Interviewer: What surface of the target does the binder cover?

Designer: The target is a DUF1488 domain-containing protein from Oxalobacteraceae. The site spans helices, a loop and the C-terminal tail, mixing nonpolar side chains with threonines and arginines. All structures and outcomes here are computed, and none is measured.

Interviewer: The target sequence is: MSRTLQPALTNDGVAFTVTVESVKHQCLVTHDAIQMLSAMKSIDDHDADMIDLFHAYEATINGVARRLVAAGVPGRPLVMRSTTFSAPHTA

The 86-residue starting minibinder is: MSEEELLEEIREFFSSSEEEFKRFLKFVEAFKEGKPGVFANFLKSPNGTLYLLLFHAEEPDEAFVIRIDEEEMRIIQELFEIVLNQ

What does F55L+N85D do?

Designer: It scores below the start, our baseline. The mutations shrink a side chain in the binder's second strand and add a charge to its third helix. Neither design has a reliable pose, so contacts cannot explain the difference.

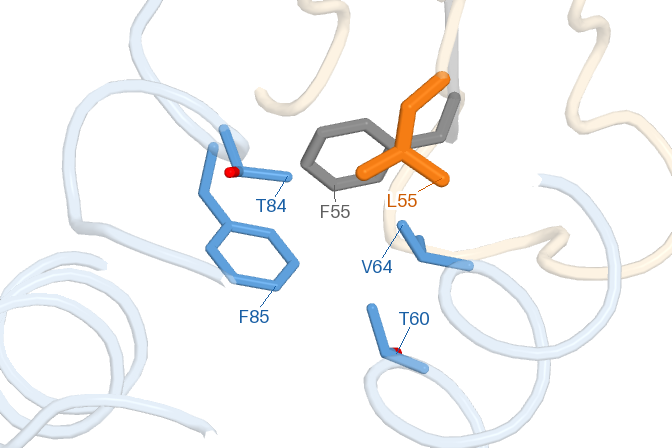
F55L near target Thr60, Val64, Thr84 and Phe85, with the old side chain gray, the new one orange and target residues blue. Throughout, dashed lines are the polar contacts of just the one model drawn; a bond that most other predictions lack is treated as absent in the text.

Interviewer: And F55M alone?

Designer: That is computed to be unfavorable. Placement stays uncertain, but the binder's position 55 may prefer an aromatic ring to a flexible chain.

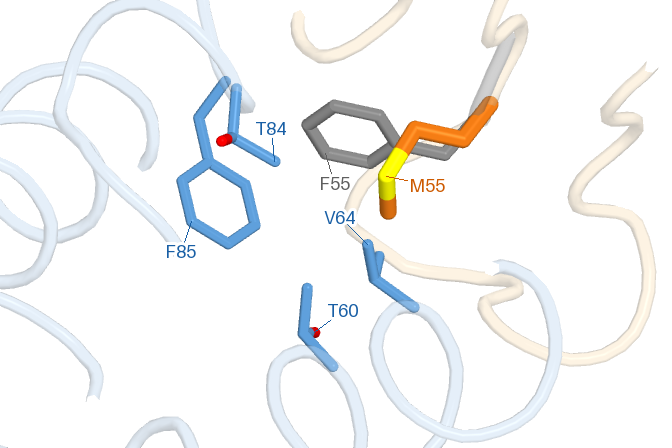
F55M with target Thr60, Val64, Thr84 and Phe85.

Interviewer: What about F31I, in the second helix?

Designer: Predicted affinity is higher, and this becomes the baseline. A credible pose emerges, with binder Ile31 grazing target Pro88. So light a contact hardly explains the gain; perhaps the smaller side chain helps the binder settle into shape.

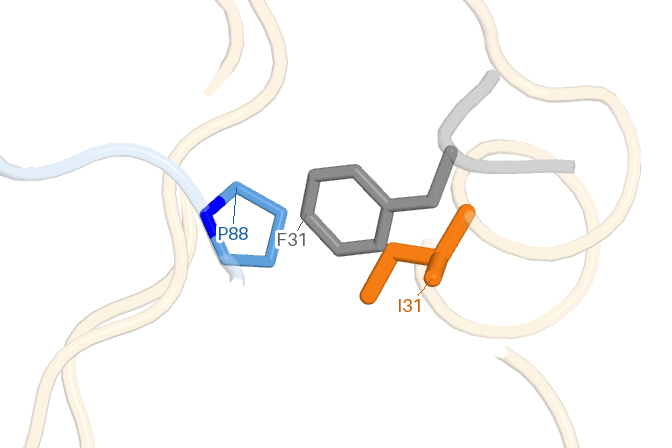
F31I beside target Pro88.

Interviewer: How does P46R+A63V fare?

Designer: It scores far below the baseline. In the binder's loops, Pro46 brushes target Pro74 and Ala63 rests against target Arg67, but the mutant has no dependable placement. Losing proline's rigidity or crowding the arginine could be responsible.

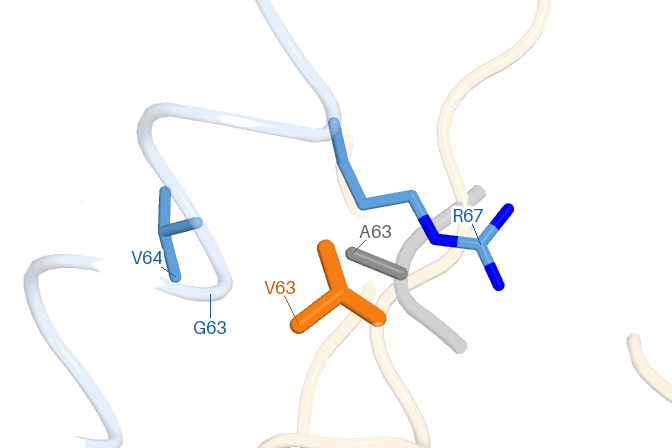
A63V with target Gly63, Val64 and Arg67.

Interviewer: And F39M+V65Y?

Designer: Predicted affinity is much lower. Phe39, in the binder's first strand, lies against target Met40, Phe85 and Ser86, while Val65, in its third, meets target Arg67, Leu68 and Ala71. The pose becomes uncertain. Tyrosine may be too large for the valine's space, though the pair doesn't isolate that.

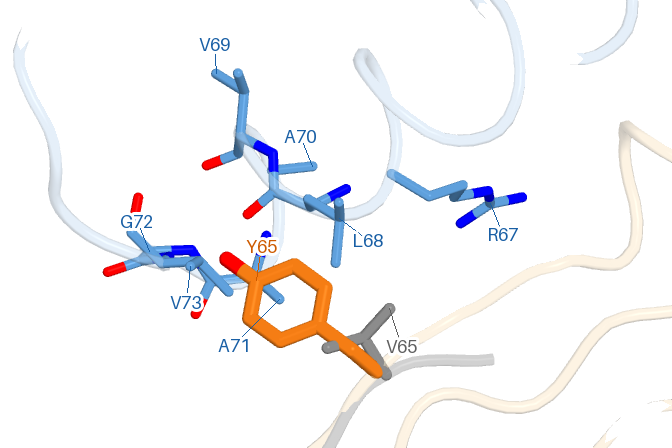
V65Y laid onto the earlier pose, with target Arg67, Leu68 and Ala71 and their neighbors.

Interviewer: What happens with V38Y+F55L?

Designer: The pair is computed to be strongly unfavorable. In the baseline, binder Val38 skims target Ala87 and Pro88, and binder Phe55 sits against target Val64 and Phe85. The mutant has no clear pose. Leucine may fill that nonpolar patch less well, which fits the earlier substitutions, but the tyrosine could also interfere.

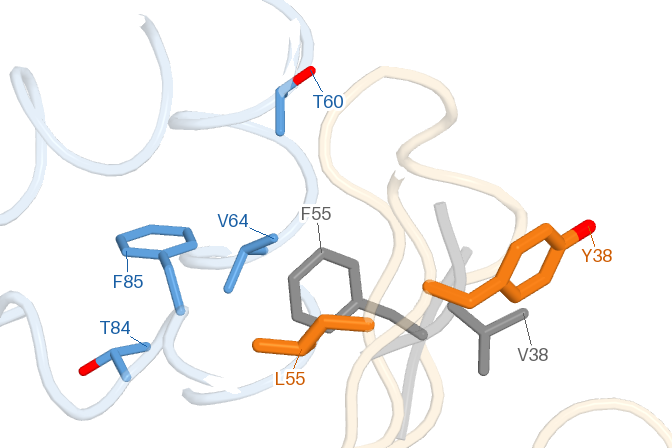
F55L from the V38Y+F55L mutant, with target Thr60, Val64, Thr84 and Phe85.

Interviewer: And F39T?

Designer: It scores below the baseline, with no trustworthy placement. Threonine is short and partly polar, so it probably cannot replace the ring's packing against target Met40, Phe85 and Ser86.

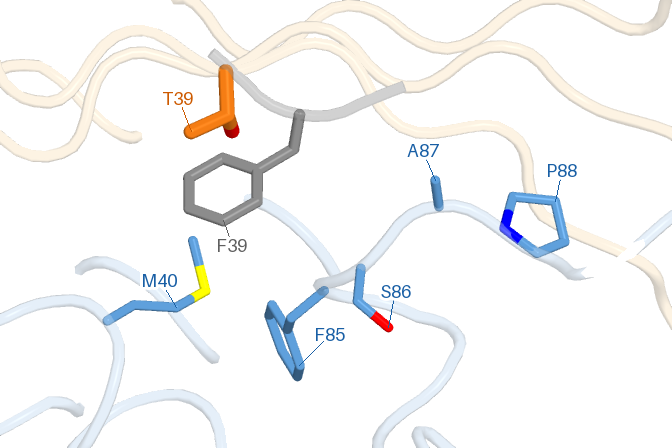
F39T with target Met40, Phe85 and Ser86.

Interviewer: What does S45L+A63Y do?

Designer: Predicted affinity is far lower, and the pose is unresolved. Binder Ser45, in the first strand, touches target Pro74, and binder Ala63 touches target Arg67. Both grow considerably, so either could overfill a close contact.

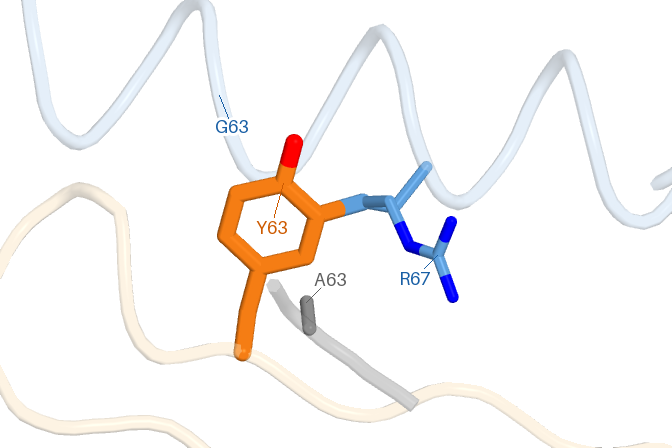
A63Y with target Gly63 and Arg67.

Interviewer: How about E62L+N85G?

Designer: This mutant scores below the baseline and cannot be placed reliably. Binder Glu62, in a loop, only grazes target Arg67, as binder Asn85 does target Thr90. Removing a negative charge near the arginine may hurt, as may putting glycine in a helix.

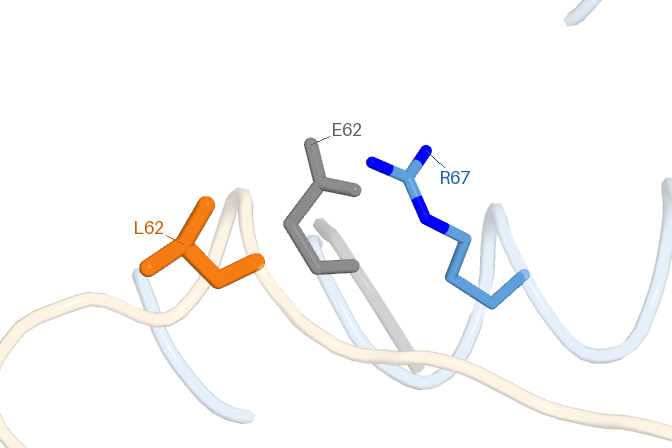
E62L beside target Arg67.

Interviewer: And D61T+E62D, in that same loop?

Designer: It is computed to be unfavorable, with the pose in doubt. Binder Asp61 forms a salt bridge with target Arg66 and a backbone hydrogen bond to target Arg67. Threonine cannot keep that charge pairing, a likely cost, though shortening Glu62 may contribute.

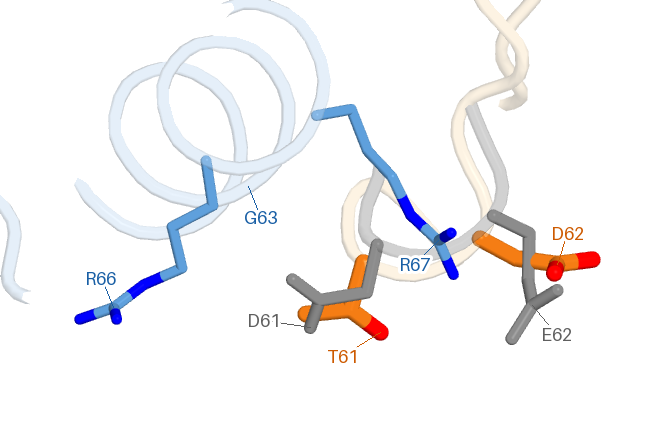
D61T+E62D with target Gly63, Arg66 and Arg67.

Interviewer: What comes of A57Y+D61H?

Designer: Predicted affinity is much lower, and no convincing pose remains. Ala57, in a binder loop, lightly touches target Lys41 and Thr60, where a rigid ring might fit poorly. Histidine also removes the negative charge facing target Arg66.

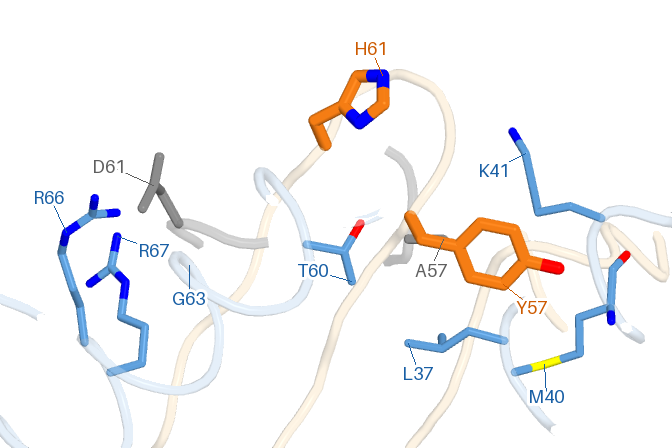
A57Y+D61H with target Leu37, Lys41, Thr60, Arg66 and Arg67.

Interviewer: And E62S+L84I?

Designer: It scores below the baseline, without a settled pose. Serine drops the charge near target Arg67. Leu84, in the binder's third helix, leans on target His89 and Thr90, and isoleucine's branching might suit that spot less. Either could matter.

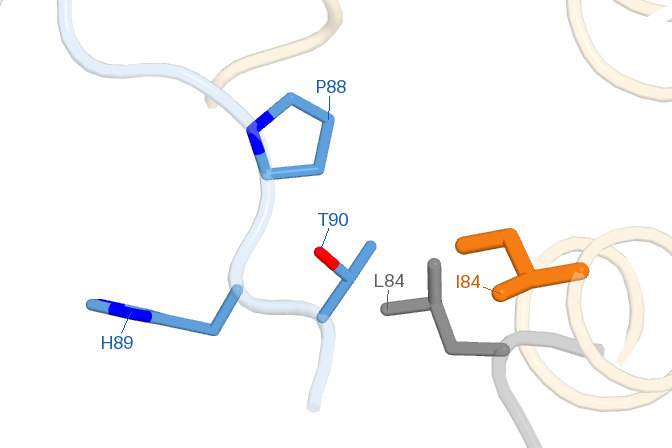
L84I with target Pro88, His89 and Thr90.

Interviewer: What about Y51W, in the second strand?

Designer: Predicted affinity is far higher, making this the new baseline. The tyrosine covers target Val73 and Pro74, and tryptophan extends that to Ala71 and Gly72. Its broader ring seems well suited to this nonpolar loop. The gain comes despite binder Asp61 losing its backbone bond to target Arg67, and binder Leu84 its contact with target Thr90.

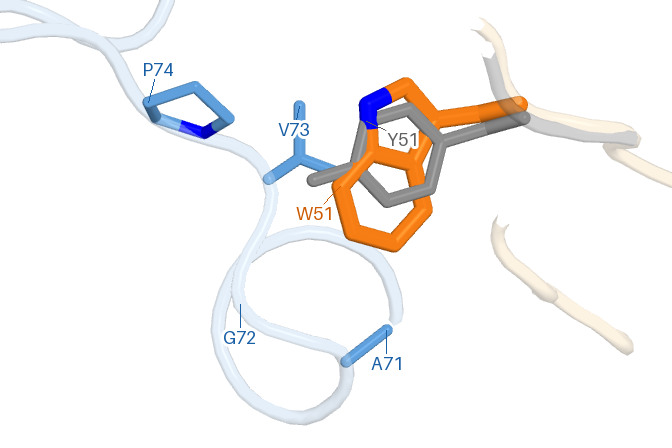
Y51W with target Ala71, Gly72, Val73 and Pro74.

Interviewer: How does F39M+T49S fare?

Designer: It scores above the baseline, and both mutations carry forward. Binder Phe39 touches target Met40, Phe85, Ser86 and Ala87, while methionine keeps only Met40. Serine, in the second strand, skims target Pro74 just as threonine does. Binder Asn41 gains packing on target Thr84, so the strand may be resettling, but neither mutation can take sole credit. This also casts more suspicion on V65Y in the earlier pair, although the baseline differs.

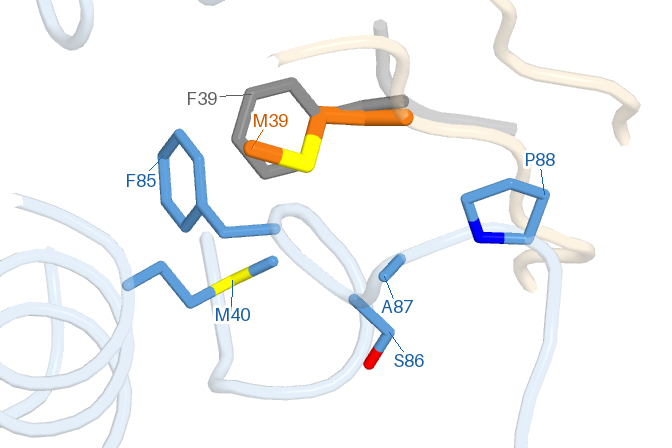
F39M with target Met40, Phe85, Ser86 and Ala87.

Interviewer: And V38T+A63I?

Designer: That is computed to be very unfavorable, and the placement becomes unreliable. Threonine adds polarity beside target Ala87 and Pro88. Binder Ala63 both packs against target Arg67 and makes a backbone hydrogen bond to it. Valine, tyrosine and isoleucine here all accompany large drops, suggesting little room, though each comes with a second mutation.

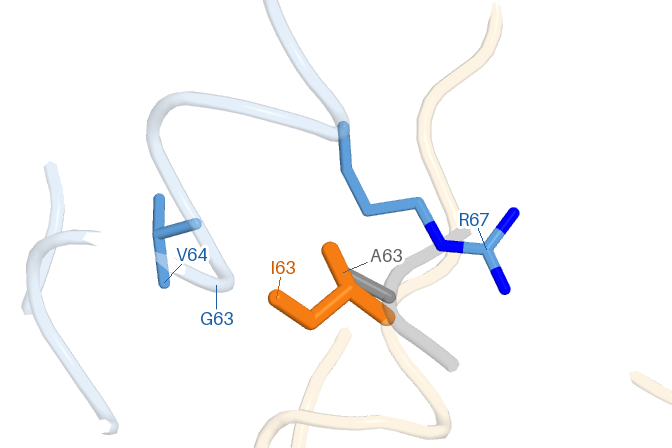
A63I with target Gly63, Val64 and Arg67.

Interviewer: What does A40I do, in the first strand?

Designer: Predicted affinity is lower. Binder Ala40 makes a backbone-to-backbone hydrogen bond with target Ser86 and touches target Pro88. Isoleucine keeps only the proline contact. Binder Ile31 also loses Pro88, and binder Ala57 loses a backbone bond to target Thr60. The extra bulk probably pushes the chains apart.

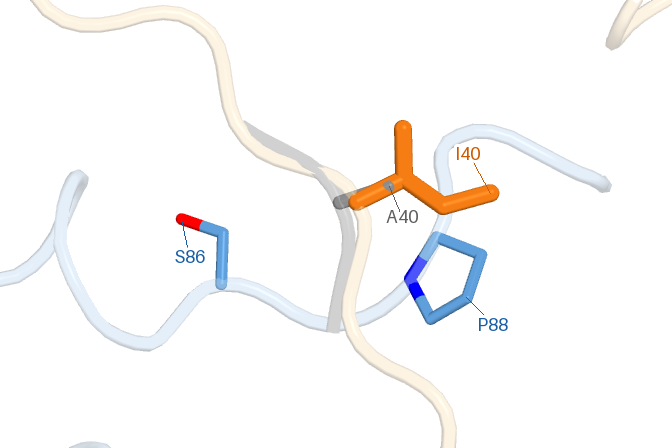
A40I with target Ser86 and Pro88.

Interviewer: And A40Y+L84Y?

Designer: It scores below the baseline. Binder Tyr40 reaches target Ala87, Pro88 and His89 but lacks the Ser86 bond. Binder Tyr84 makes no lasting contact, whereas leucine meets Pro88 and His89. Binder Ile31, Met39 and Asn41 lose packing on target Pro88, Met40 and Thr83, respectively. A large side chain's added reach apparently doesn't repay these losses.

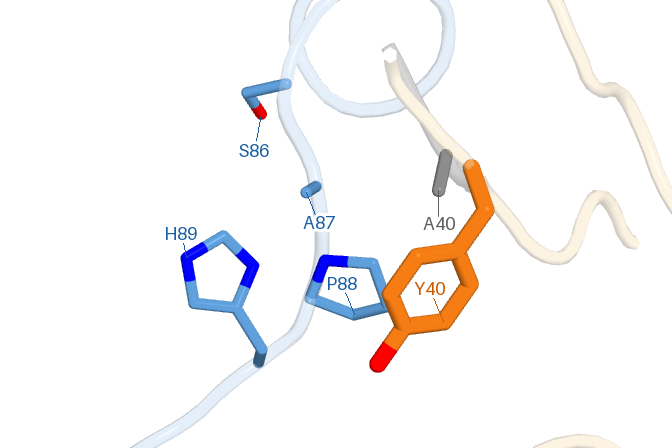
A40Y with target Ser86, Ala87, Pro88 and His89.

Interviewer: What about A57M+D61E?

Designer: The pair is computed to be favorable and becomes the baseline. Binder Met57 keeps alanine's backbone bond to target Thr60 and adds packing on Leu37 and Thr60. Binder Glu61 preserves the Arg66 salt bridge and also touches target Gly63. Binder Asn41 gains a hydrogen bond to the backbone of target Thr83. Both longer side chains seem to add contact while keeping existing bonds, and their shares can't be separated.

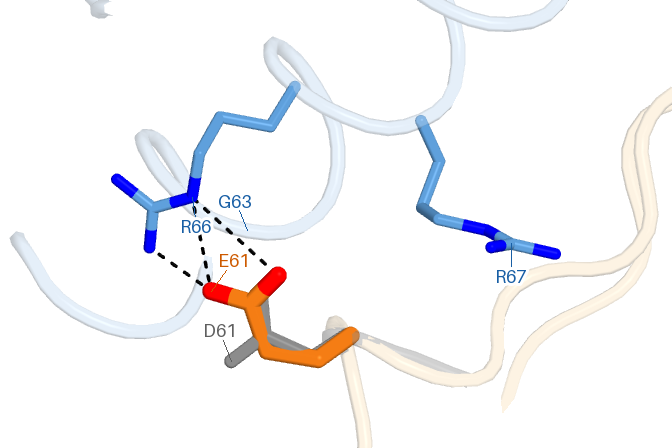
D61E with target Gly63, Arg66 and Arg67.

Interviewer: And E12G+S16D?

Designer: Predicted affinity is essentially unchanged, so the baseline stays. These positions, in the binder's first helix and the following loop, have no sustained target contact before or after.

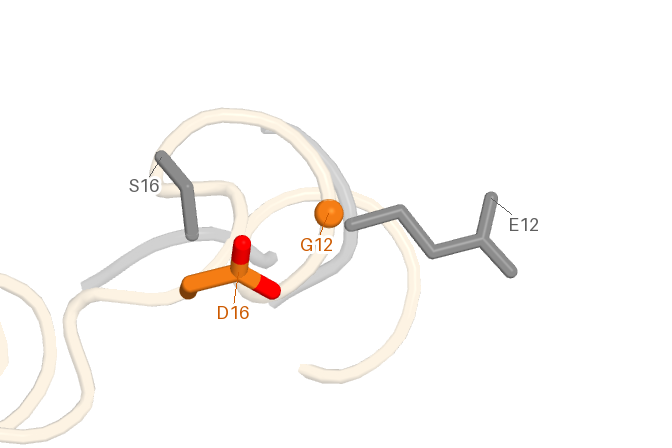
E12G+S16D, with no target residue close enough to draw.

Interviewer: Which design is best overall?

Designer: The one carrying F31I+F39M+T49S+Y51W+A57M+D61E. It scores far above the start and has a confidently predicted interface.

Its sequence is: MSEEELLEEIREFFSSSEEEFKRFLKFVEAIKEGKPGVMANFLKSPNGSLWLLLFHMEEPEEAFVIRIDEEEMRIIQELFEIVLNQ

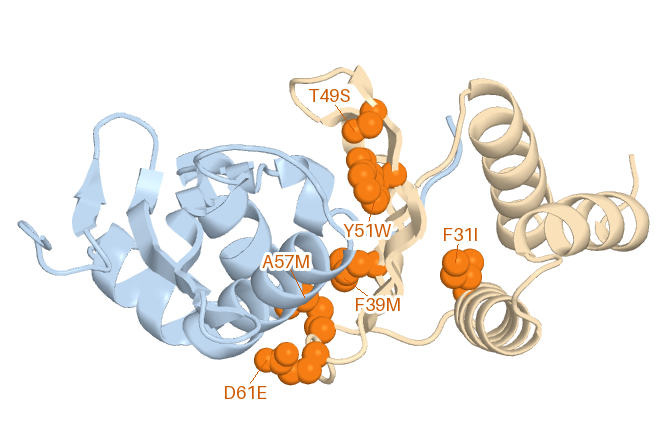
The final complex, with the target pale blue, the binder pale orange and side chains that differ from the start as orange spheres.

Interviewer: So what does this target want from a binder?

Designer: The predictions favor broad nonpolar coverage. On the binder, that means tryptophan at 51 over the target's Ala71 to Pro74, phenylalanine at 55 against Val64 and Phe85, and compact Val65 against Arg67, Leu68 and Ala71. Flexible methionines suit 39 and 57, near target Met40 and Leu37, although both arrive in paired mutations. Binder Ile31 and Leu84 cover target Pro88.

They also favor an acidic side chain at binder position 61 facing target Arg66, and Asn41 bonding to the backbone of target Thr83 and Thr84. Alanines at binder positions 40 and 63 appear to let the backbone get close enough to bond with target Ser86 and Arg67. The changes to avoid, going by the predictions, are bulk at those alanines, a short polar residue at 39 and probably loss of the negative charge at 61 or 62.